The target is the bacterial tRNA(fMet)-specific endonuclease VapC.

Target sequence: MKLLIDANVLLDVLQNREPHVQSSSVVWKLCETEKAKGYVSALTFANLVYIMRKELEPKKIKETLDALSLIFEFSDFNVSDLTHAAELEWDDFEDALQSVTAERVHADYIITRNVRDFTKSKVVAFTPSELIARI

Starting nanobody binder, numbered sequentially along the chain: QLQLVESGGGLVQPGGSLRLSCAASGFDFSDIGMAWVRQPHGKGLEYIATINTSGSKTYYSDSVKGRFTISRDNAKNTLYLQMNSLKPEDTAMYYCARLDFTDIFLSAYKGQGTQVTVSS

Co-folded model of the target and the binder:
């Protein structure tokens, strides 16, 4: 089972965000124990760095990101992904890019708290709780 | 009841080798990633090697890459660090640690440590 993991699910765990941390932690543990293959886009990576730099020194950020790469596969994007996302003409280009990335890595699902943002996605989006209910 | 107990440190000449062990108890060792962290005297902590739950993925800091090897035996609840081609700058207290991401922003859980001293 291959999952594209959105930034909000990762941040639920990293920042212990109630009430979401419990269900997001179950998805995290599936990836950590290799029961699911979790992908994280380069866009999500950049967003994580932006958020972490508000609280952490650069060395700690690097250590955290290196440790995350043991659990999640960080996925590049290229000009083809950007072009494909633009052709979708979604209101939110960043969400379109996440959807295109999910297609390219052959993800079974996108895991996000904001499933409404992905109603047009070819790859189905679930919340952490919705994924847990199906498995 | 959570315990991490490091061993295998000592005094060694430059170019020598050591193997560190970490015995773990009080938690499900196979369900969590592990790290070796070192602290040279008067300096901060450095994460030098990390390993995922199965041992299929590892990371090394540039300072040790190619010389150190992290491994784990989940049947024995034991983490290892094979250290080769040791240098004086490897002199430090060495700790094993759990990779608990809810604590990365706050603190690292580690054992009591084992001293490694590399000198002529």
């Amino acid at each position: 089972m291959k999952l594209l993991i959105d930034a909000n699910v990762l941040l639920d765990v990293l920042q212990n965000r109630e009430p979401h941390v419990q269900s997001s932690s179950v998805v995290w543990k599936l990836c950590e124990t290799e029961k699911a293959k979790g992908y994280v886009s380069a866009l999500t990576f950049a967003n994580l760095v932006y958020i972490m730099r508000k609280e952490l020194e650069p060395k700690k950020i690097k250590e955290t990101l290196d440790a995350l790469s043991l659990i999640f596969e960080f996925s590049d994007f290229n000009v083809s992904d950007l072009t494909h996302a633009a052709e979708l003409e979604w209101d939110d280009f960043e969400d379109a890019l996440q959807s295109v990335t999910a297609e390219r890595v052959h993800a079974d699902y996108i895991i996000t708290r904001n499933v409404r943002d992905f109603t047009k996605s070819k790859v189905v989006a679930f919340t952490p709780s919705e994924l847990i209910a199906r498995i | 009841q959570l315990q991490l107990v490091e061993s295998g440190g000592g005094l060694v000449q430059p170019g020598g080798s050591l193997r560190l062990s970490c015995a773990a108890s009080g938690f499900d060792f196979s369900d969590i990633g592990m790290a070796w962290v070192r602290q040279p005297h008067g300096k901060g902590l450095e994460y030098i090697a990390t390993i995922n739950t199965s041992g299929s993925k590892t990371y090394y800091s540039d300072s040790v890459k190619g010389r150190f090897t992290i491994s784990r035996d989940n049947a024995k609840n034991t983490l290892y660090l094979q250290m080769n081609s040791l240098k004086p700058e490897d002199t430090a207290m060495y700790y094993c640690a759990r990779l608990d991401f809810t604590d990365i922003f706050l603190s690292a859980y580690k054992g009591q440590g084992t001293q490694v001293t590399v000198s002529s």

The structures and binding changes below reflect computed predictions for each variant, not measurements.

## Ser54→His

Q: Is there any binding benefit from Ser54→His in the binder?

A: No predicted benefit, and no harm. Serine hydrogen-bonds to Glu34 in a target loop, whereas histidine rests against Glu34 and bonds to the backbone of target Thr33. The exchange appears even, and the starting design remains the parent, the best design so far.

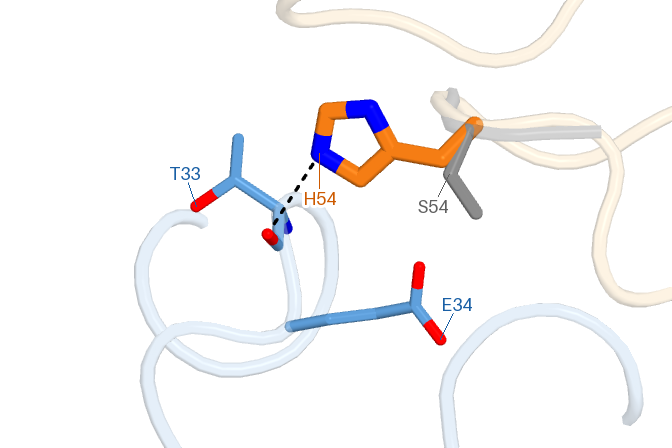
Ser54→His beside target Thr33 and Glu34, with the old side chain gray, the new one orange and target residues blue. These views use one predicted model apiece and draw its polar contacts as dashes; the discussion ignores those that don't recur across predictions.

## Thr53→Arg

Q: What is the predicted binding consequence of Thr53→Arg?

A: Decline, and a large one. Threonine sits against target Glu32 and hydrogen-bonds to its backbone. Arginine cannot be placed reliably, so its contacts are unknown. It may be too long for this spot, despite the acidic residues nearby.

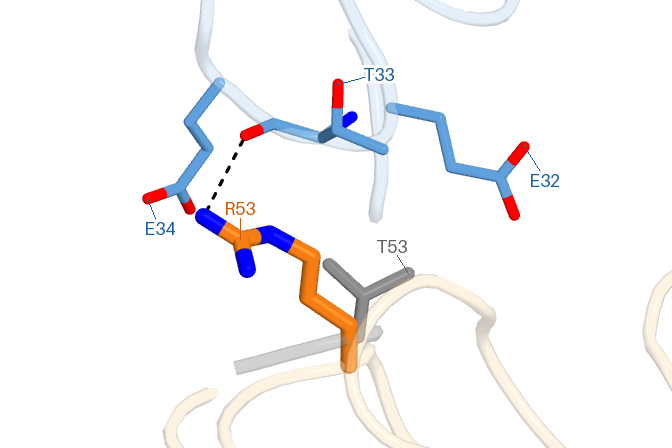
Thr53→Arg with target Glu32, Thr33 and Glu34.

## Ser56→Phe

Q: Should Ser56→Phe be avoided?

A: Not necessarily; it is predicted to be neutral. Serine's hydrogen bond to target Glu34 disappears, and the ring finds no lasting partner, which suggests that the bond contributes little. The parent keeps serine.

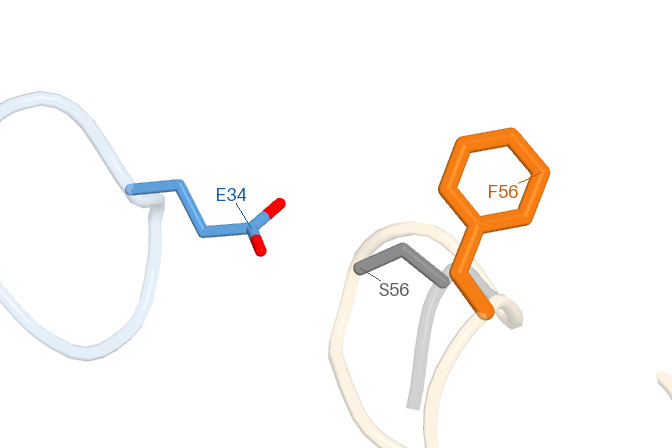
Ser56→Phe with target Glu34.

## Ile32→Tyr

Q: Does Ile32→Tyr render the binder less effective at binding the target?

A: No, it is predicted to be far more effective. Isoleucine only grazes target Glu32, and tyrosine only grazes target Lys29 and Glu32. The gains lie in the binder's CDR3 loop, where Thr102 now meets target Asn16 and Asp103 forms backbone-to-backbone hydrogen bonds with target Val13 and Leu14. The larger ring may act indirectly by positioning that loop. This mutant becomes the parent.

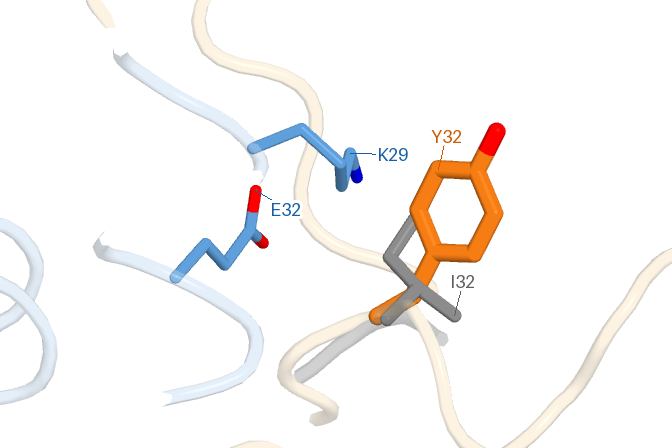
Ile32→Tyr with target Lys29 and Glu32.

## Leu106→Asp

Q: Should I expect Leu106→Asp to leave binding intact, or change it?

A: Expect a change for the worse. Leucine lies along a target helix at Glu63, Thr64 and Ala67, with its backbone bonded to target Lys60. Aspartate holds no stable contact, perhaps because it is less hydrophobic and is repelled by Glu63. Binder Phe105 also loses target Leu14 and Met52, although binder Ile104 picks them up.

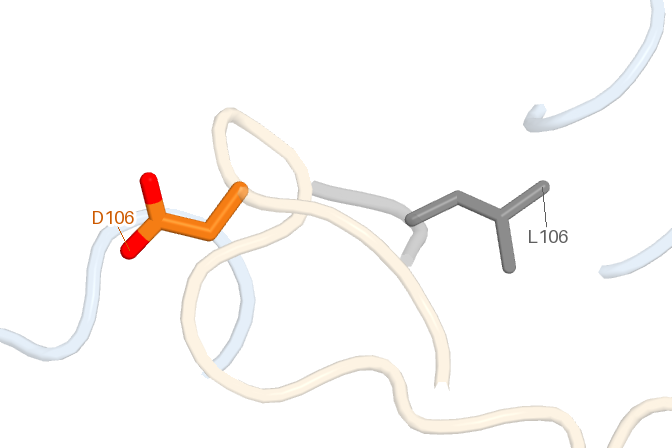
Leu106→Asp, with the old binder laid onto the new pose.

## Phe101→Thr

Q: Does Phe101→Thr bring any binding benefit?

A: None. It is a large predicted liability. Phenylalanine fills a hydrophobic patch formed by target Leu14, Trp28, Ala67, Leu68 and Ile71. Threonine retains only Trp28 of these and adds a hydrogen bond to target Glu32, while binder Asp103 loses its backbone pairing. New hydrogen bonds elsewhere apparently cannot replace the buried ring.

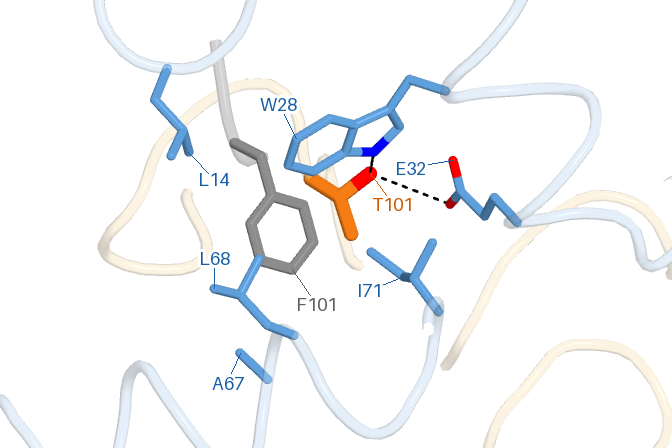
Phe101→Thr with target Leu14, Trp28, Glu32, Ala67, Leu68 and Ile71.

## Asp103→Ile

Q: What verdict describes the modelled effect of Asp103→Ile on binding?

A: Decline. Aspartate touches target Asn16 and pairs its backbone with target Val13 and Leu14. Isoleucine keeps none of this, and binder Thr102 and Ile104 lose contacts too. Because the lost hydrogen bonds belong to the main chain, the branched side chain may be disfavoring the loop shape they require.

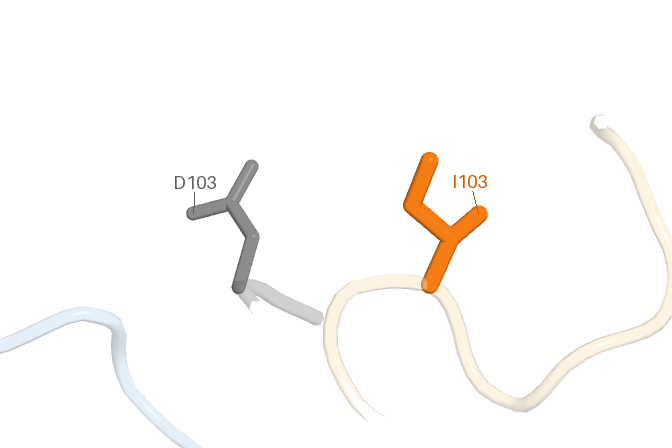
Asp103→Ile, with the old binder superimposed on the new pose.

## Lys57→Tyr

Q: Should Lys57→Tyr be avoided?

A: Yes, predicted binding drops sharply. Lysine leans on target Leu70, and tyrosine touches both Leu70 and the adjacent Ser69, so local contacts do not explain the drop. The cause may lie in CDR3, where binder Thr102 leaves target Asn16, and binder Asp103 and Ile104 lose their backbone bonds to target Leu14.

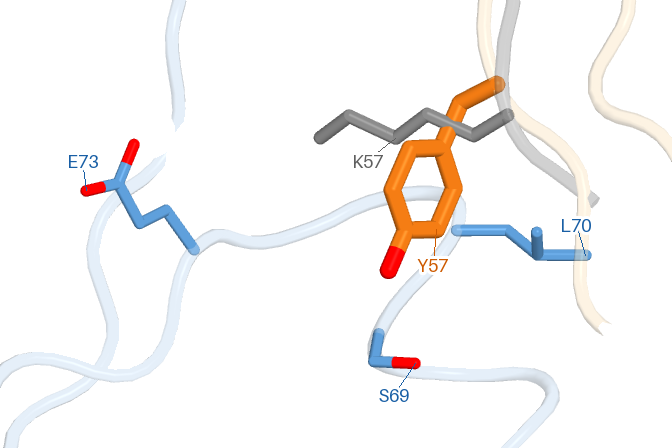
Lys57→Tyr with target Ser69, Leu70 and Glu73.

## Ile104→Asp

Q: Does Ile104→Asp make the binder less effective?

A: No, more effective, according to the prediction. Isoleucine offers only a main-chain hydrogen bond to target Leu14. Aspartate preserves it and adds a salt bridge and a backbone hydrogen bond to target Lys60. Placing a negative charge by that lysine probably accounts for the gain. This mutant, which also carries Tyr32, becomes the parent.

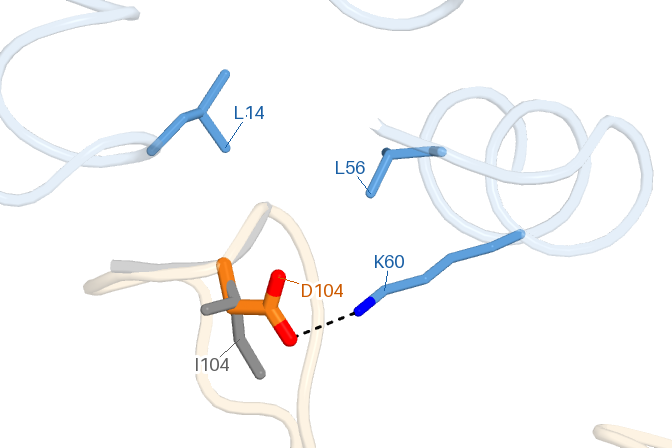
Ile104→Asp with target Leu14, Leu56 and Lys60.

## Thr53→Ser

Q: Should I expect Thr53→Ser to change binding, or leave it intact?

A: Expect it to stay intact. Serine gives up threonine's close fit against target Glu32 but keeps the hydrogen bond to its backbone. A small hydroxyl-bearing residue seems sufficient where arginine fares badly. The parent retains threonine.

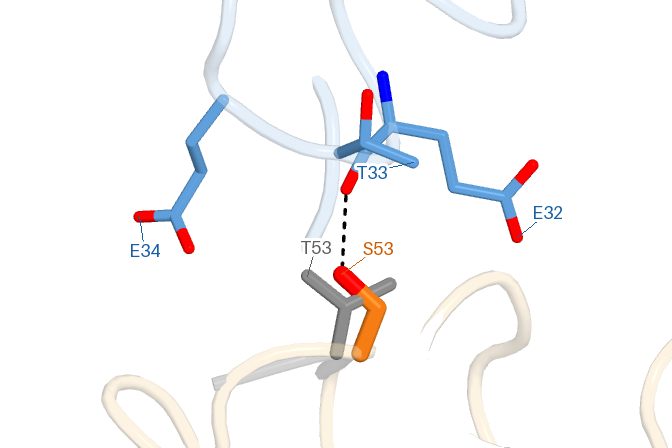
Thr53→Ser with target Glu32, Thr33 and Glu34.

## Asn52→Lys

Q: Is there any binding benefit from Asn52→Lys?

A: None; it is a predicted liability. Asparagine only brushes target Glu34 and Leu70, while lysine presses against both and forms a salt bridge with Glu34. However, binder Tyr59 loses its hydrogen bonds to target Lys62 and Asp66. That loss may outweigh both the new charge pair and the contacts gained by binder Tyr47 and Lys57.

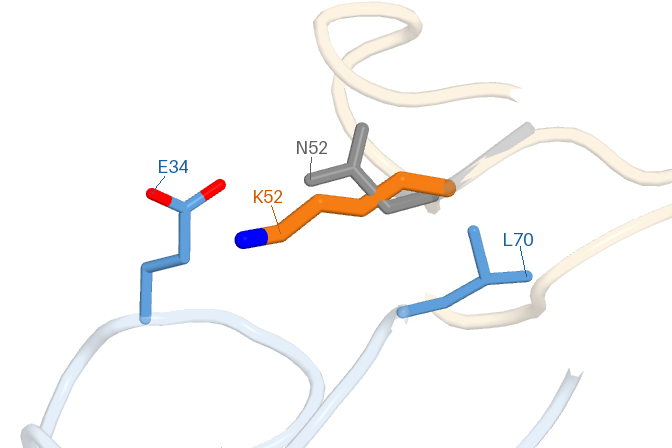
Asn52→Lys with target Glu34 and Leu70.

## Phe105→Thr

Q: What does Phe105→Thr mean for predicted binding?

A: Decline, and a steep one. Phenylalanine spans target Leu14, Gln15, Met52, Glu55 and Leu56, and its backbone pairs with that of Leu14. Threonine reaches only Leu56, and binder Thr102 and Asp103 lose contacts as well. The broad ring probably anchors this stretch of CDR3.

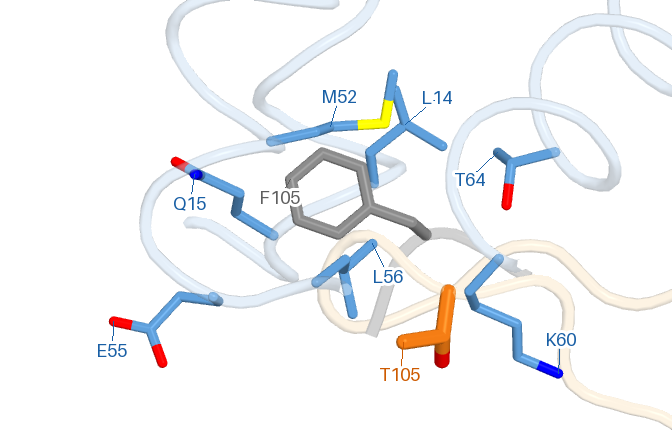
Phe105→Thr with target residues including Leu14, Gln15, Met52, Glu55 and Leu56.

## Ser56→Ala

Q: Should Ser56→Ala be avoided?

A: Not necessarily; computed binding is about the same. In the current parent, serine just skims target Glu34, and alanine makes no persistent contact. The hydroxyl again looks dispensable, and the parent is unchanged.

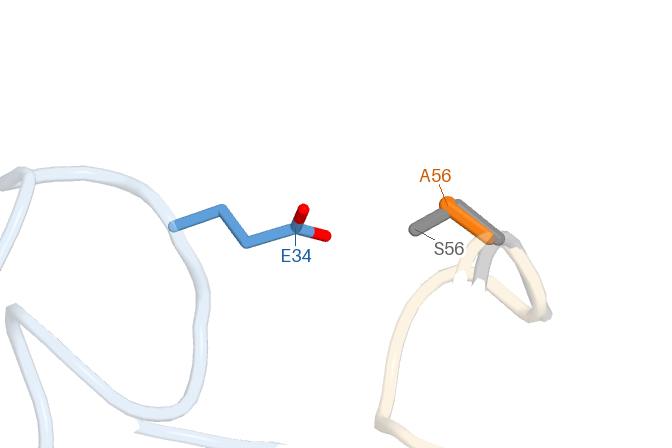
Ser56→Ala with target Glu34.

## Asn52→Ile

Q: Does Asn52→Ile render the binder less effective?

A: No; it is predicted to be about equally effective. Isoleucine sits more closely than asparagine against target Glu34 and Leu70, and binder Thr50 also reaches Leu70. Unlike lysine, it spares the hydrogen bonds of binder Tyr59, which may be why it is tolerated. The added contact brings no evident gain, so asparagine stays.

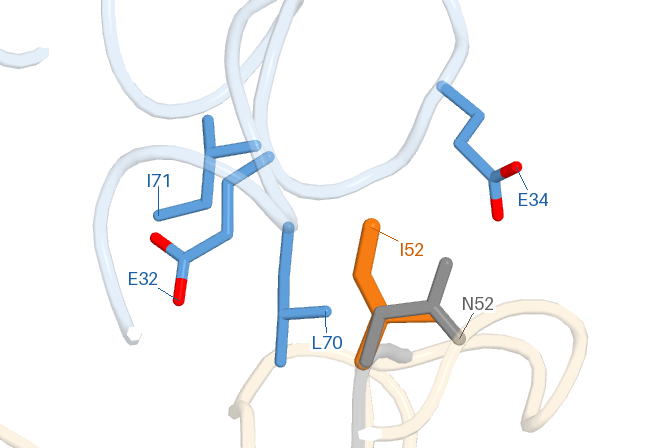
Asn52→Ile with target Glu32, Glu34, Leu70 and Ile71.

## Ser56→Gly

Q: Should I expect Ser56→Gly to leave binding intact, or alter it?

A: It is expected to leave binding intact. Removing the side chain costs only a faint touch on target Glu34. With phenylalanine, alanine and glycine all neutral, this position seems to carry little of the interface. The parent stays as it is.

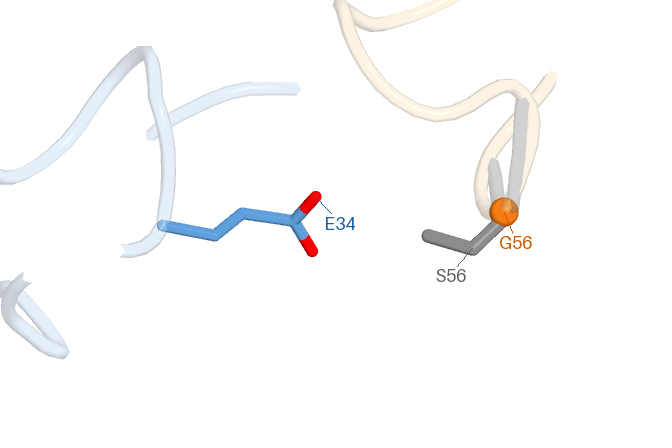
Ser56→Gly with target Glu34.

## Gly33→Thr

Q: Does Gly33→Thr offer any binding benefit?

A: Yes, a predicted benefit. Glycine bonds to target Glu32 through its backbone alone, and threonine adds a side-chain hydrogen bond to the same residue, a plausible source of the gain. Other contacts shift too: binder Thr50 and Tyr59 replace Lys57 against target Leu70, while binder Phe101 loses target Leu14 and binder Leu106 loses target Ala67. This mutant becomes the parent.

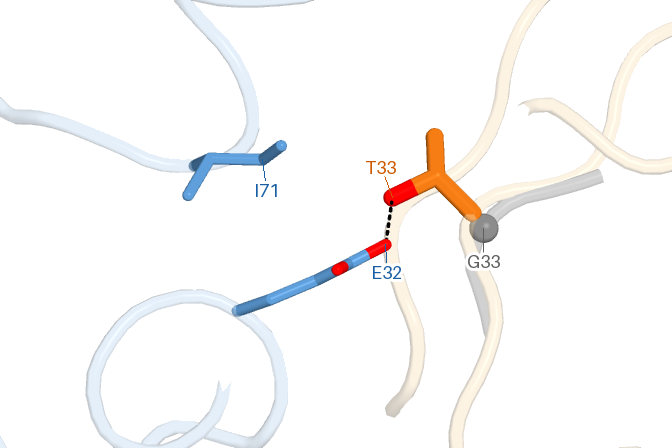
Gly33→Thr with target Glu32 and Ile71.

## Phe101→Glu

Q: Which verdict sums up the predicted binding consequence of Phe101→Glu?

A: Decline, by a wide margin. Glutamate still touches target Trp28 but abandons the ring's contacts with target Ala67, Leu68 and Ile71. It forms a salt bridge with target Lys29, yet lies near the like charge of target Glu32, and binder Asp104 loses its hold on target Lys60. As with threonine, a polar side chain appears poorly suited to this hydrophobic patch.

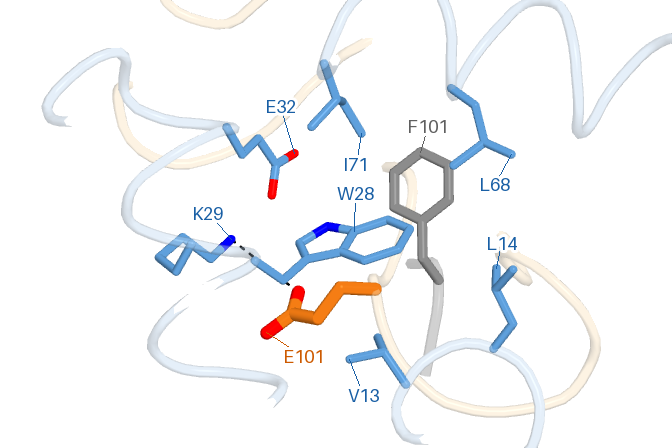
Phe101→Glu with target residues including Trp28, Lys29, Glu32, Leu68 and Ile71.

## Thr33→His

Q: Should Thr33→His in the binder be avoided?

A: Yes, predicted binding falls greatly. Histidine lies against target Glu32, Leu70 and Ile71, but loses threonine's backbone and side-chain hydrogen bonds to Glu32. Even glycine makes the backbone bond, so the ring is probably too bulky to allow that close approach. Threonine is retained.

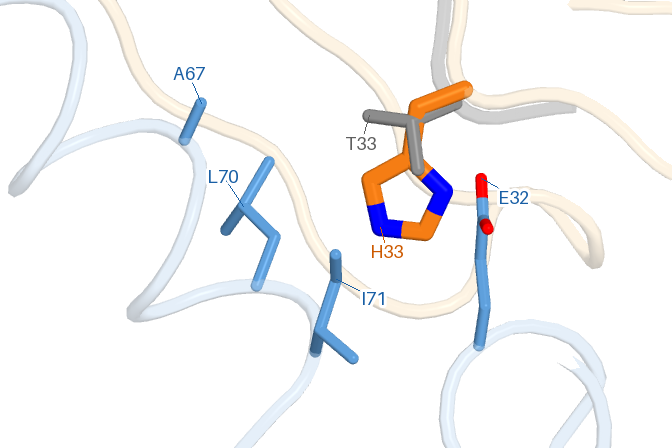
Thr33→His with target Glu32, Ala67, Leu70 and Ile71.

## What this target wants

The best design of the series combines Ile32→Tyr, Gly33→Thr and Ile104→Asp. It is predicted to bind far better than the starting design, and its interface is modelled with confidence.

Final sequence: QLQLVESGGGLVQPGGSLRLSCAASGFDFSDYTMAWVRQPHGKGLEYIATINTSGSKTYYSDSVKGRFTISRDNAKNTLYLQMNSLKPEDTAMYYCARLDFTDDFLSAYKGQGTQVTVSS

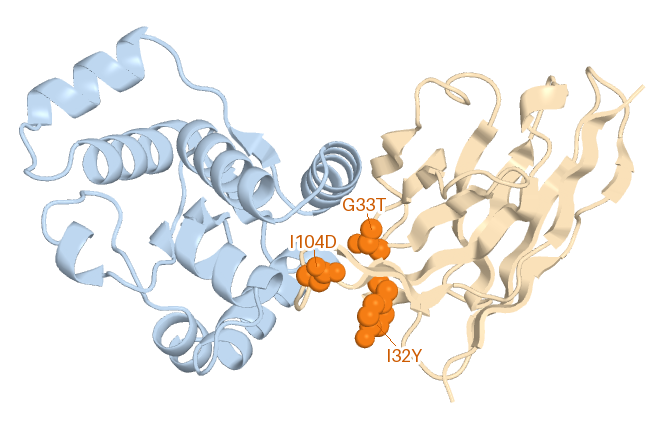
The whole final complex, with the target pale blue, the binder pale orange and the side chains that differ from the start as orange spheres.

The predictions favor large hydrophobic anchors in the binder's CDR3: Phe101 on the target patch around Trp28, Leu68 and Ile71, Phe105 across target Leu14, Met52 and Leu56, and Leu106 along the target helix at Glu63 and Thr64. Between these anchors, Asp103 and Asp104 pair with the target backbone around Leu14, and Asp104 matches the charge of target Lys60.

Elsewhere on the binder, they favor tyrosine at 32, which may support CDR3, and small hydroxyl-bearing residues facing target Glu32: threonine at 33, and threonine or serine at 53. Binder positions 54 and 56 tolerate the substitutions tried, and 52 accepts isoleucine.

The predictions argue against small polar or acidic replacements for the hydrophobic anchors, bulky residues at 33 or 53, isoleucine at 103, lysine at 52 and tyrosine at 57. A new local contact appears to be a poor trade when it costs the CDR3 backbone pairing or the hydrogen bonds of binder Tyr59.